Client: The target is an Lrp/AsnC family transcriptional regulator from Sphingomonadales: MLARSVPLSASAVTRRVRRLRSEGFIAADVAMLAPKLTARRLRALVRVQVHEHAEERGIAALRASLAAEDAVQMILDVAGADDLAVLVCVRDMADYNALAERLFQNEPAVRRYETSFIKRVHKQVRW

The starting minibinder is: SGPVYITPEQLKEIIKAAFSSEISDEEAQELVDEIAGDKELVEVEEIREKVAELKKKGVKFSKQGEENFEFQLDLVEEDN

In silico complex, binder last:
Amino acid sequence: MLARSVPLSASAVTRRVRRLRSEGFIAADVAMLAPKLTARRLRALVRVQVHEHAEERGIAALRASLAAEDAVQMILDVAGADDLAVLVCVRDMADYNALAERLFQNEPAVRRYETSFIKRVHKQVRW
Amino acid sequence: SGPVYITPEQLKEIIKAAFSSEISDEEAQELVDEIAGDKELVEVEEIREKVAELKKKGVKFSKQGEENFEFQLDLVEEDN
């Protein structure tokens, strides 16, 4: 049996929903707080070109630094003129600049990077 | 609603974020000085006008940088 109904009265269900809401577990209350936080969060897709003569150890260190950052959501090896695509999510522009300075501007393996701020997400599916 | 202002320091942060590695810290500061002059607060619409003037004078901005810049100005206006 993959699923079973729970024999709860309508009033018991109502009380459980109210209790979850008051304790802050209801998605609507979390969603209201989360949209406000999301509205102030900056998301960016950063395309990164590494130097032609960058050693593999330096490139591996760059990937490790990116992987260690909580603000970094995805790290992709890409084909084309750029070598990496990095998805970041930070709280505001000052945090973005500090992150970008640390990870890209001051990183010896990085020749250049280009930022595209994400204005809106129309569809997102997990890989 | 109404005019929105930012400081030269905030403008510099917007410029650096918008243009990424295309602009040095010194170049970003030069652009701030050109747009803001001696003002302690600069109106966002004045910033847009100054950028348009710079473009007419032949200053080149990458399309990606300009779109990032305008996005950040819009975000500042939405937050006020």

Consultant: Every structure and binding outcome here is a computed prediction, not a measurement.

Client: What does S21H do in the binder's loop?

Consultant: Predicted affinity is lower. S21 rests against the target's R112 and Y113 and hydrogen-bonds to the Y113 backbone. With histidine, the binder cannot be placed reliably, so the cause is unclear. The starting design remains the current lead.

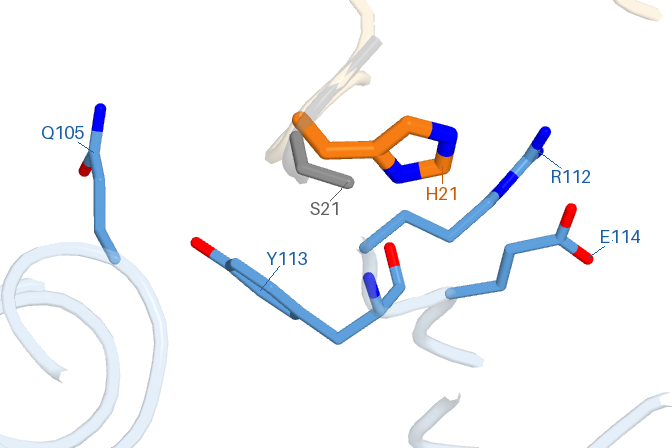
S21H near target R112, Y113 and E114, with the old side chain gray, the new one orange and target residues blue. Here and below, any dashes link polar atoms that lie close in one sampled model; the discussion ignores those that don't recur across predictions.

Client: And A18L, in the first helix?

Consultant: The modelled interaction gets much weaker. A18 only grazes target F117, and the leucine design has no dependable binding arrangement. There may be too little room for a larger side chain. Alanine stays.

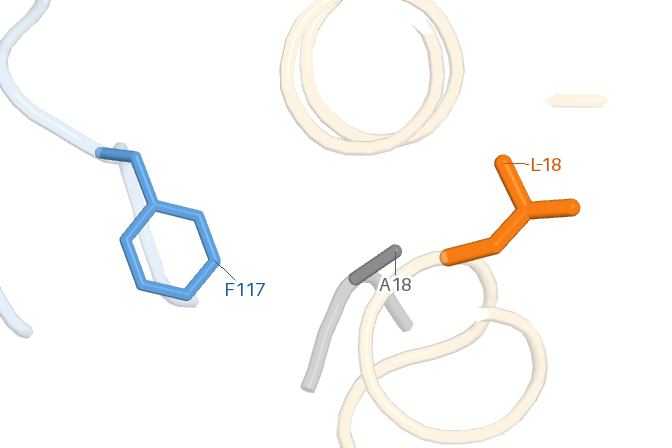
A18L laid onto the earlier design's pose, beside target F117.

Client: How about S20V in the loop?

Consultant: Predicted affinity is far lower. S20 touches target Y113 and hydrogen-bonds to both the side chain and backbone of T115. The new design's placement is uncertain, but valine lacks a hydroxyl, and its branched shape may suit this loop poorly. The swap is dropped.

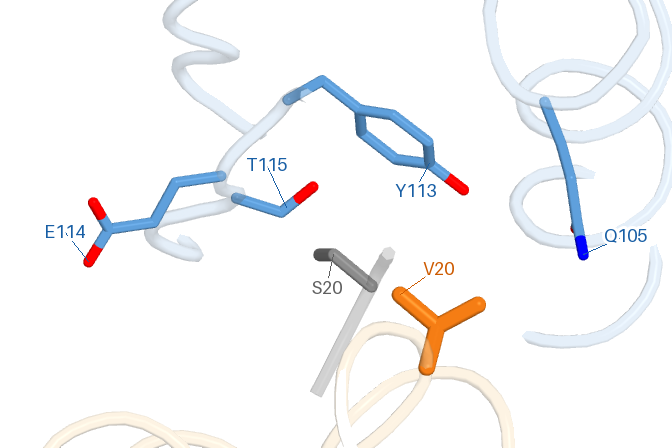
S20V with target Y113, E114 and T115.

Client: What happens with Q72L, in the fourth helix?

Consultant: The modelled interaction gets stronger. Both glutamine and leucine lie against target M93 and F117. Those side chains are nonpolar, so leucine probably matches them better than a polar amide does. This design becomes the current lead.

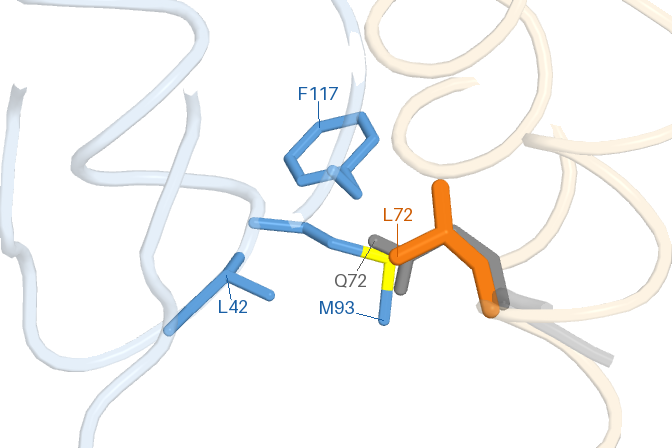
Q72L among target L42, M93 and F117.

Client: With L72 in place, how does S21H fare?

Consultant: Predicted affinity is about the same. Histidine keeps serine's contact with target Y113 and the hydrogen bond to its backbone, and also reaches R112. Elsewhere, binder E13 and S20 gain hydrogen bonds to target N97 and Y96, respectively. The added contacts bring no clear benefit, so the current lead keeps S21.

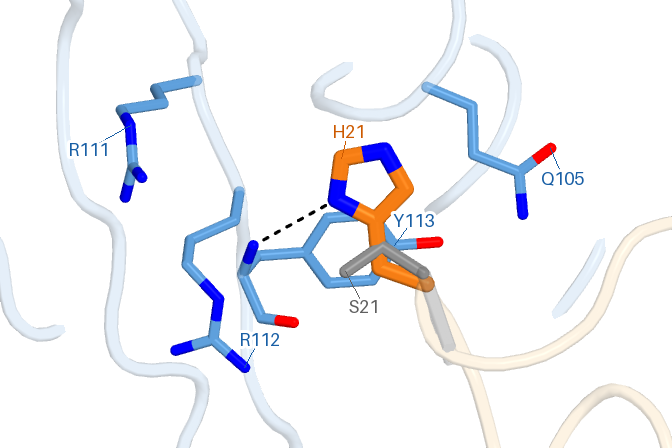
S21H beside target R111, R112 and Y113.

Client: Suppose the fourth helix takes L72Y and L75F together?

Consultant: That makes the modelled interaction much weaker. Y72 touches target L42 and M93 but loses leucine's contact with F117. L75 only brushes target L42, whereas F75 lies against L42 and R40, its backbone hydrogen-bonding to R40. Binder A17 also loses its bond to target N97. The bulky rings may shift the binder, though neither swap can be blamed alone. Neither is kept.

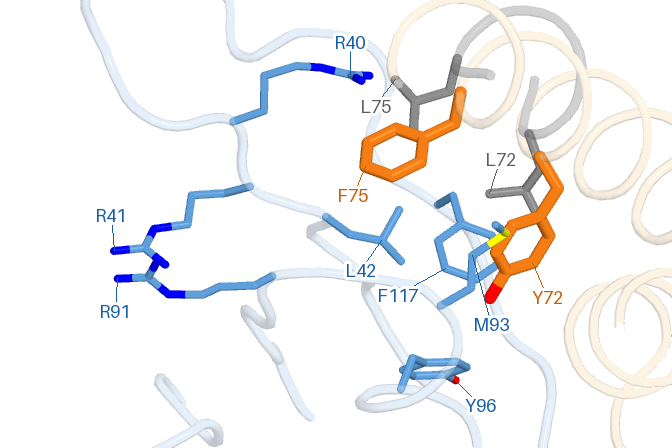
L72Y and L75F with target R40, L42, M93 and F117.

Client: What about A17F with F71M?

Consultant: Predicted affinity is much lower, and both are discarded. In the current lead, A17 on the first helix sits against target Y96 and F117, while F71 on the fourth meets F117 and K119. No trustworthy pose emerges for the pair. Crowding at 17 and loss of the ring at 71 are both plausible causes.

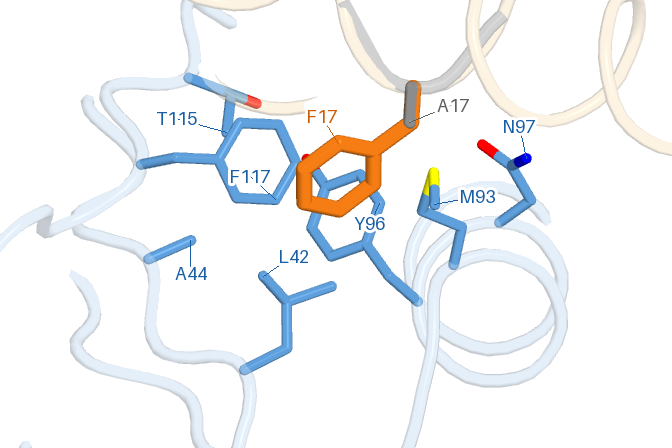
A17F laid onto the earlier design's pose, near target M93, Y96 and F117.

Client: And A17D alone?

Consultant: The modelled interaction is essentially unchanged. Aspartate keeps alanine's contacts with target Y96 and F117, and bonds to N97 through its side chain instead of its backbone. Binder K16 gains a salt bridge with target E101, while binder E13 loses contacts with target A94 and N97. These changes may cancel out. A17 stays.

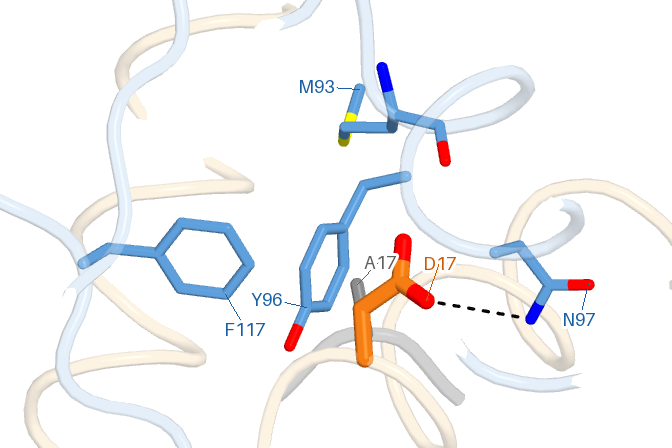
A17D beside target Y96, N97 and F117.

Client: What comes of pairing S20G with S21H?

Consultant: Predicted affinity is far higher. Glycine gives up serine's hydrogen bond to target T115 and bonds to Y113 through its own backbone. Where S21 meets only target Y113, H21 lies along Y113, E114 and T115, its backbone bonding to Y113 and its side chain to the T115 backbone.

Since S21H alone makes no difference to the same parent, glycine matters here. Its flexibility probably lets the loop settle histidine against the target's strand. Both swaps join L72 in the current lead.

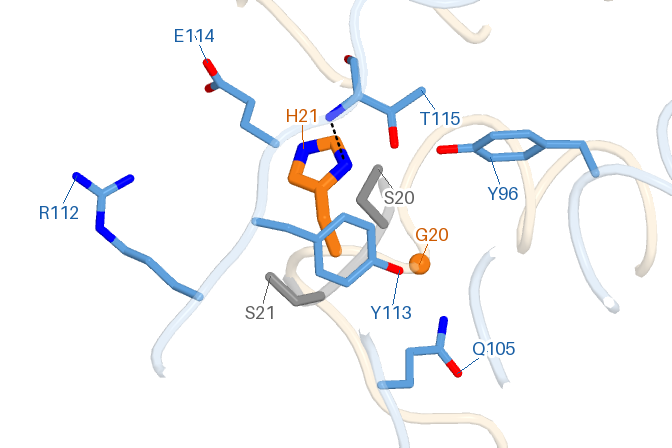
S20G and S21H along target Y113, E114 and T115.

Client: What if H21S restores the serine while G20 stays?

Consultant: The modelled interaction gets weaker. Serine touches target R112 and Y113 and bonds to the Y113 backbone, but histidine's contacts with E114 and T115 disappear. Binder G20 also loses its bond to target Y113. The two loop residues appear to cooperate, so H21 is retained.

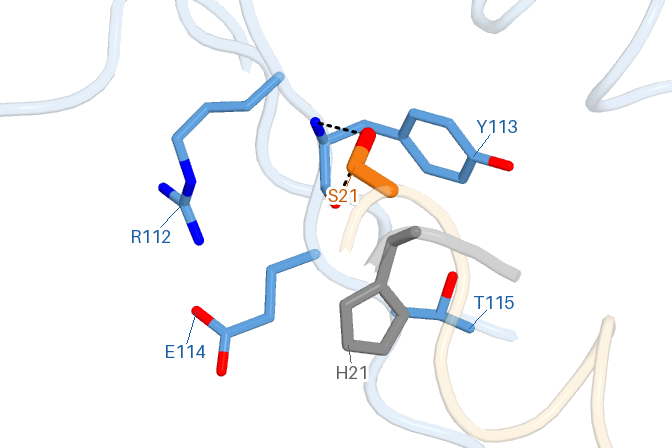
H21S with target R112, Y113, E114 and T115.

Client: How do A17S and N68V do together?

Consultant: They leave predicted affinity far lower. In the current lead, A17 touches target M93 and F117, and N68, on the fourth helix, hydrogen-bonds to the target backbone at T115 and F117. Valine's side chain cannot make those bonds, which may explain the drop, but the new pose is unreliable and A17S could contribute. Neither carries forward.

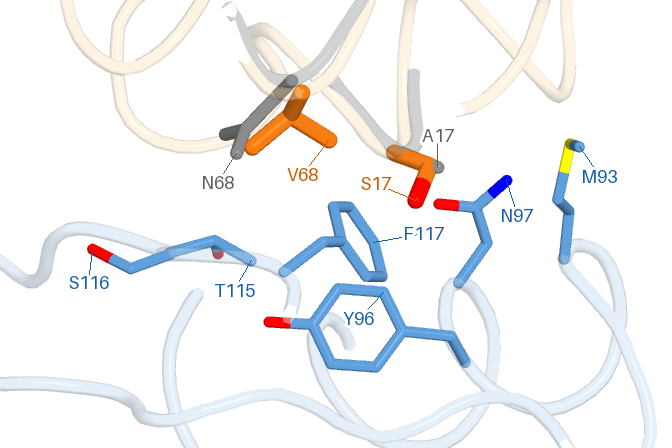
A17S and N68V laid onto the earlier design's pose, near target M93, T115 and F117.

Client: And E13R with N68M?

Consultant: The modelled interaction gets far weaker, so the current lead stands. E13, on the first helix, touches target A94 and hydrogen-bonds to N97. Arginine reverses its charge, while methionine removes the amide through which N68 bonds to the target backbone. With no credible placement for this design, either swap could be responsible.

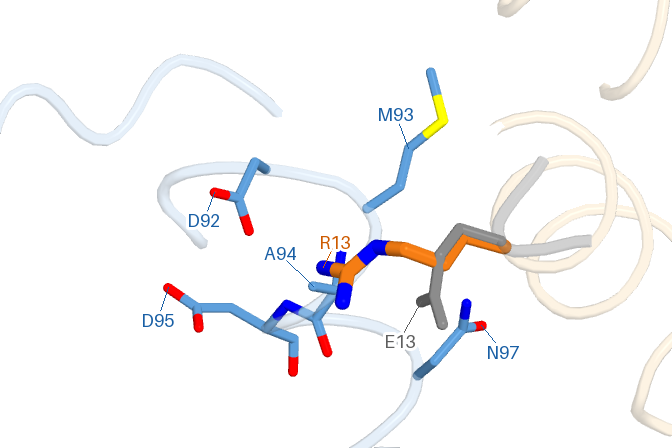
E13R laid onto the earlier design's pose, by target M93, A94 and N97.

Client: What does E13I plus L72A give?

Consultant: Lower predicted affinity. I13 keeps the contact with target A94 and its backbone bond to N97, and adds M93, but lacks glutamate's side-chain bond. A72 still touches target M93 but no longer reaches F117. The backbones of binder G20 and H21 also lose their bonds to target Y113. Any of these losses might matter, and both swaps are set aside.

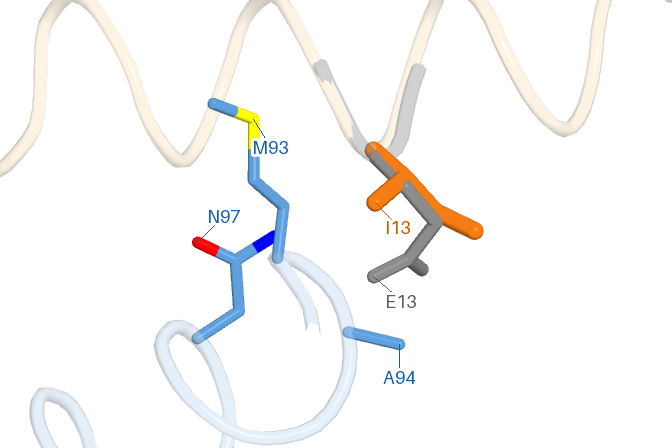
E13I beside target M93, A94 and N97.

Client: What about E13L with A17V?

Consultant: The modelled interaction is much weaker. L13 leaves target A94 and N97 for M93, Y96 and F117, while V17 trades M93 and N97 for T115, still touching F117. Binder G20 and H21 lose their hold on target Y113. This suggests that the more hydrophobic helix slides along the surface and displaces the loop. The pair is dropped.

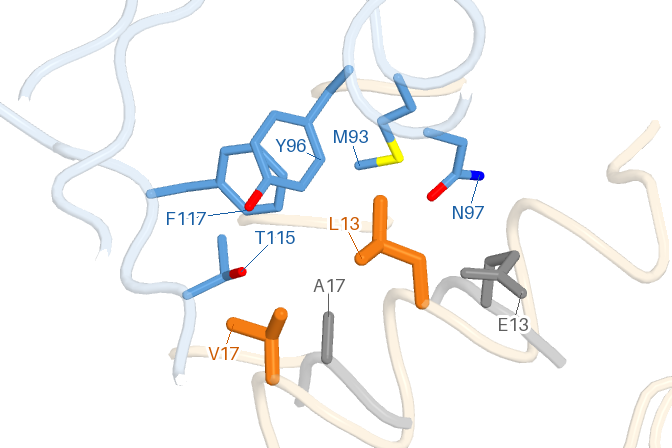
E13L and A17V, with the old binder laid onto the new pose, near target M93, Y96, T115 and F117.

Client: How does L72V compare?

Consultant: Predicted affinity comes out lower. Valine touches target M93 and F117 just as leucine does, so the contacts alone don't explain it. The shorter side chain may fill the space less well, and valine is generally less comfortable in helices. Leucine stays.

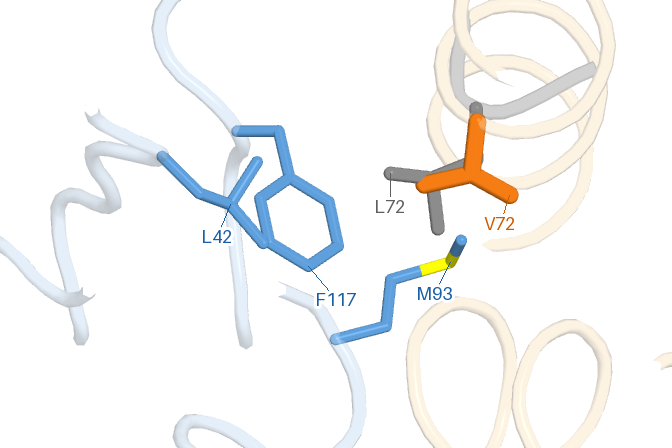
L72V among target L42, M93 and F117.

Client: And L72K?

Consultant: With lysine, the modelled interaction gets far weaker. Leucine nestles against target M93 and F117, whereas this design finds no convincing pose. Burying a charge against that nonpolar patch is probably costly. The current lead is unchanged.

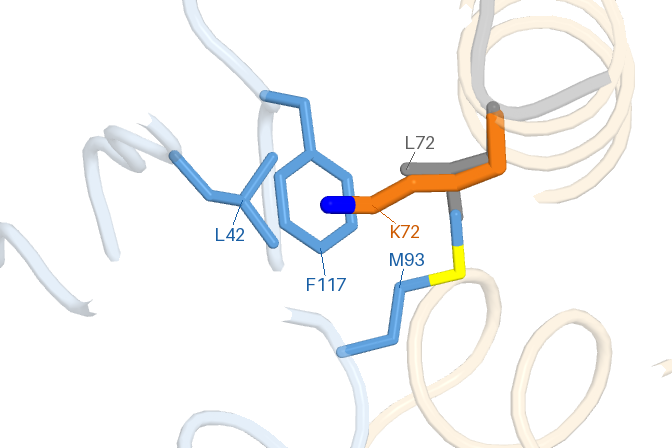
L72K laid onto the earlier design's pose, with target L42, M93 and F117.

Client: Which design is best overall?

Consultant: The one carrying S20G, S21H and Q72L. Its predicted affinity is far higher than the starting design's, and its interface is modelled with confidence. Its sequence is: SGPVYITPEQLKEIIKAAFGHEISDEEAQELVDEIAGDKELVEVEEIREKVAELKKKGVKFSKQGEENFEFLLDLVEEDN

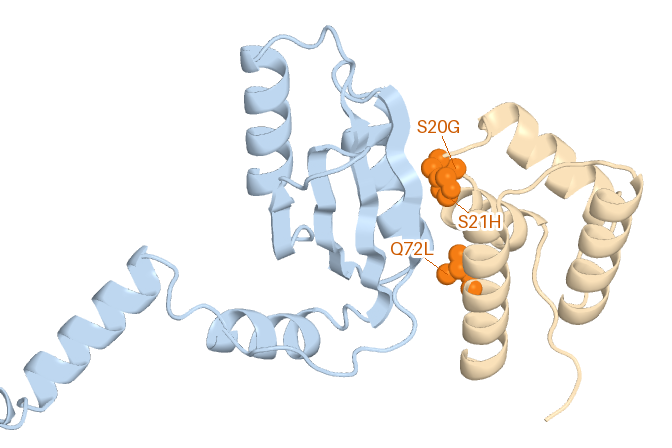
The final complex, with the target pale blue, the binder pale orange, and S20G, S21H and Q72L as orange spheres.

Client: So what does this target want from a binder?

Consultant: The predictions favor nonpolar packing on target M93 and F117, together with hydrogen bonds along the strand from Y113 to F117. At binder position 72, leucine suits the nonpolar patch better than glutamine, valine or especially lysine. In the loop, they favor glycine at 20 paired with histidine at 21, since histidine brings no gain beside serine.

The binder's fourth helix also offers polar amides, with Q64 bonding to target S116 and N68 to the strand's backbone, plus aromatic F71 against target F117 and K119. On the first helix, E13 bonds to target N97, while nonpolar I14 and A17 cover target M93. Position 17 also tolerates aspartate. The case for E13, N68 and F71 is less direct because they change only in paired swaps, and that for I14 and Q64 rests on contacts alone.

The predictions argue against leucine at 18, valine at 20, a positive charge at 72, aromatic rings at both 72 and 75, and larger hydrophobic side chains at both 13 and 17.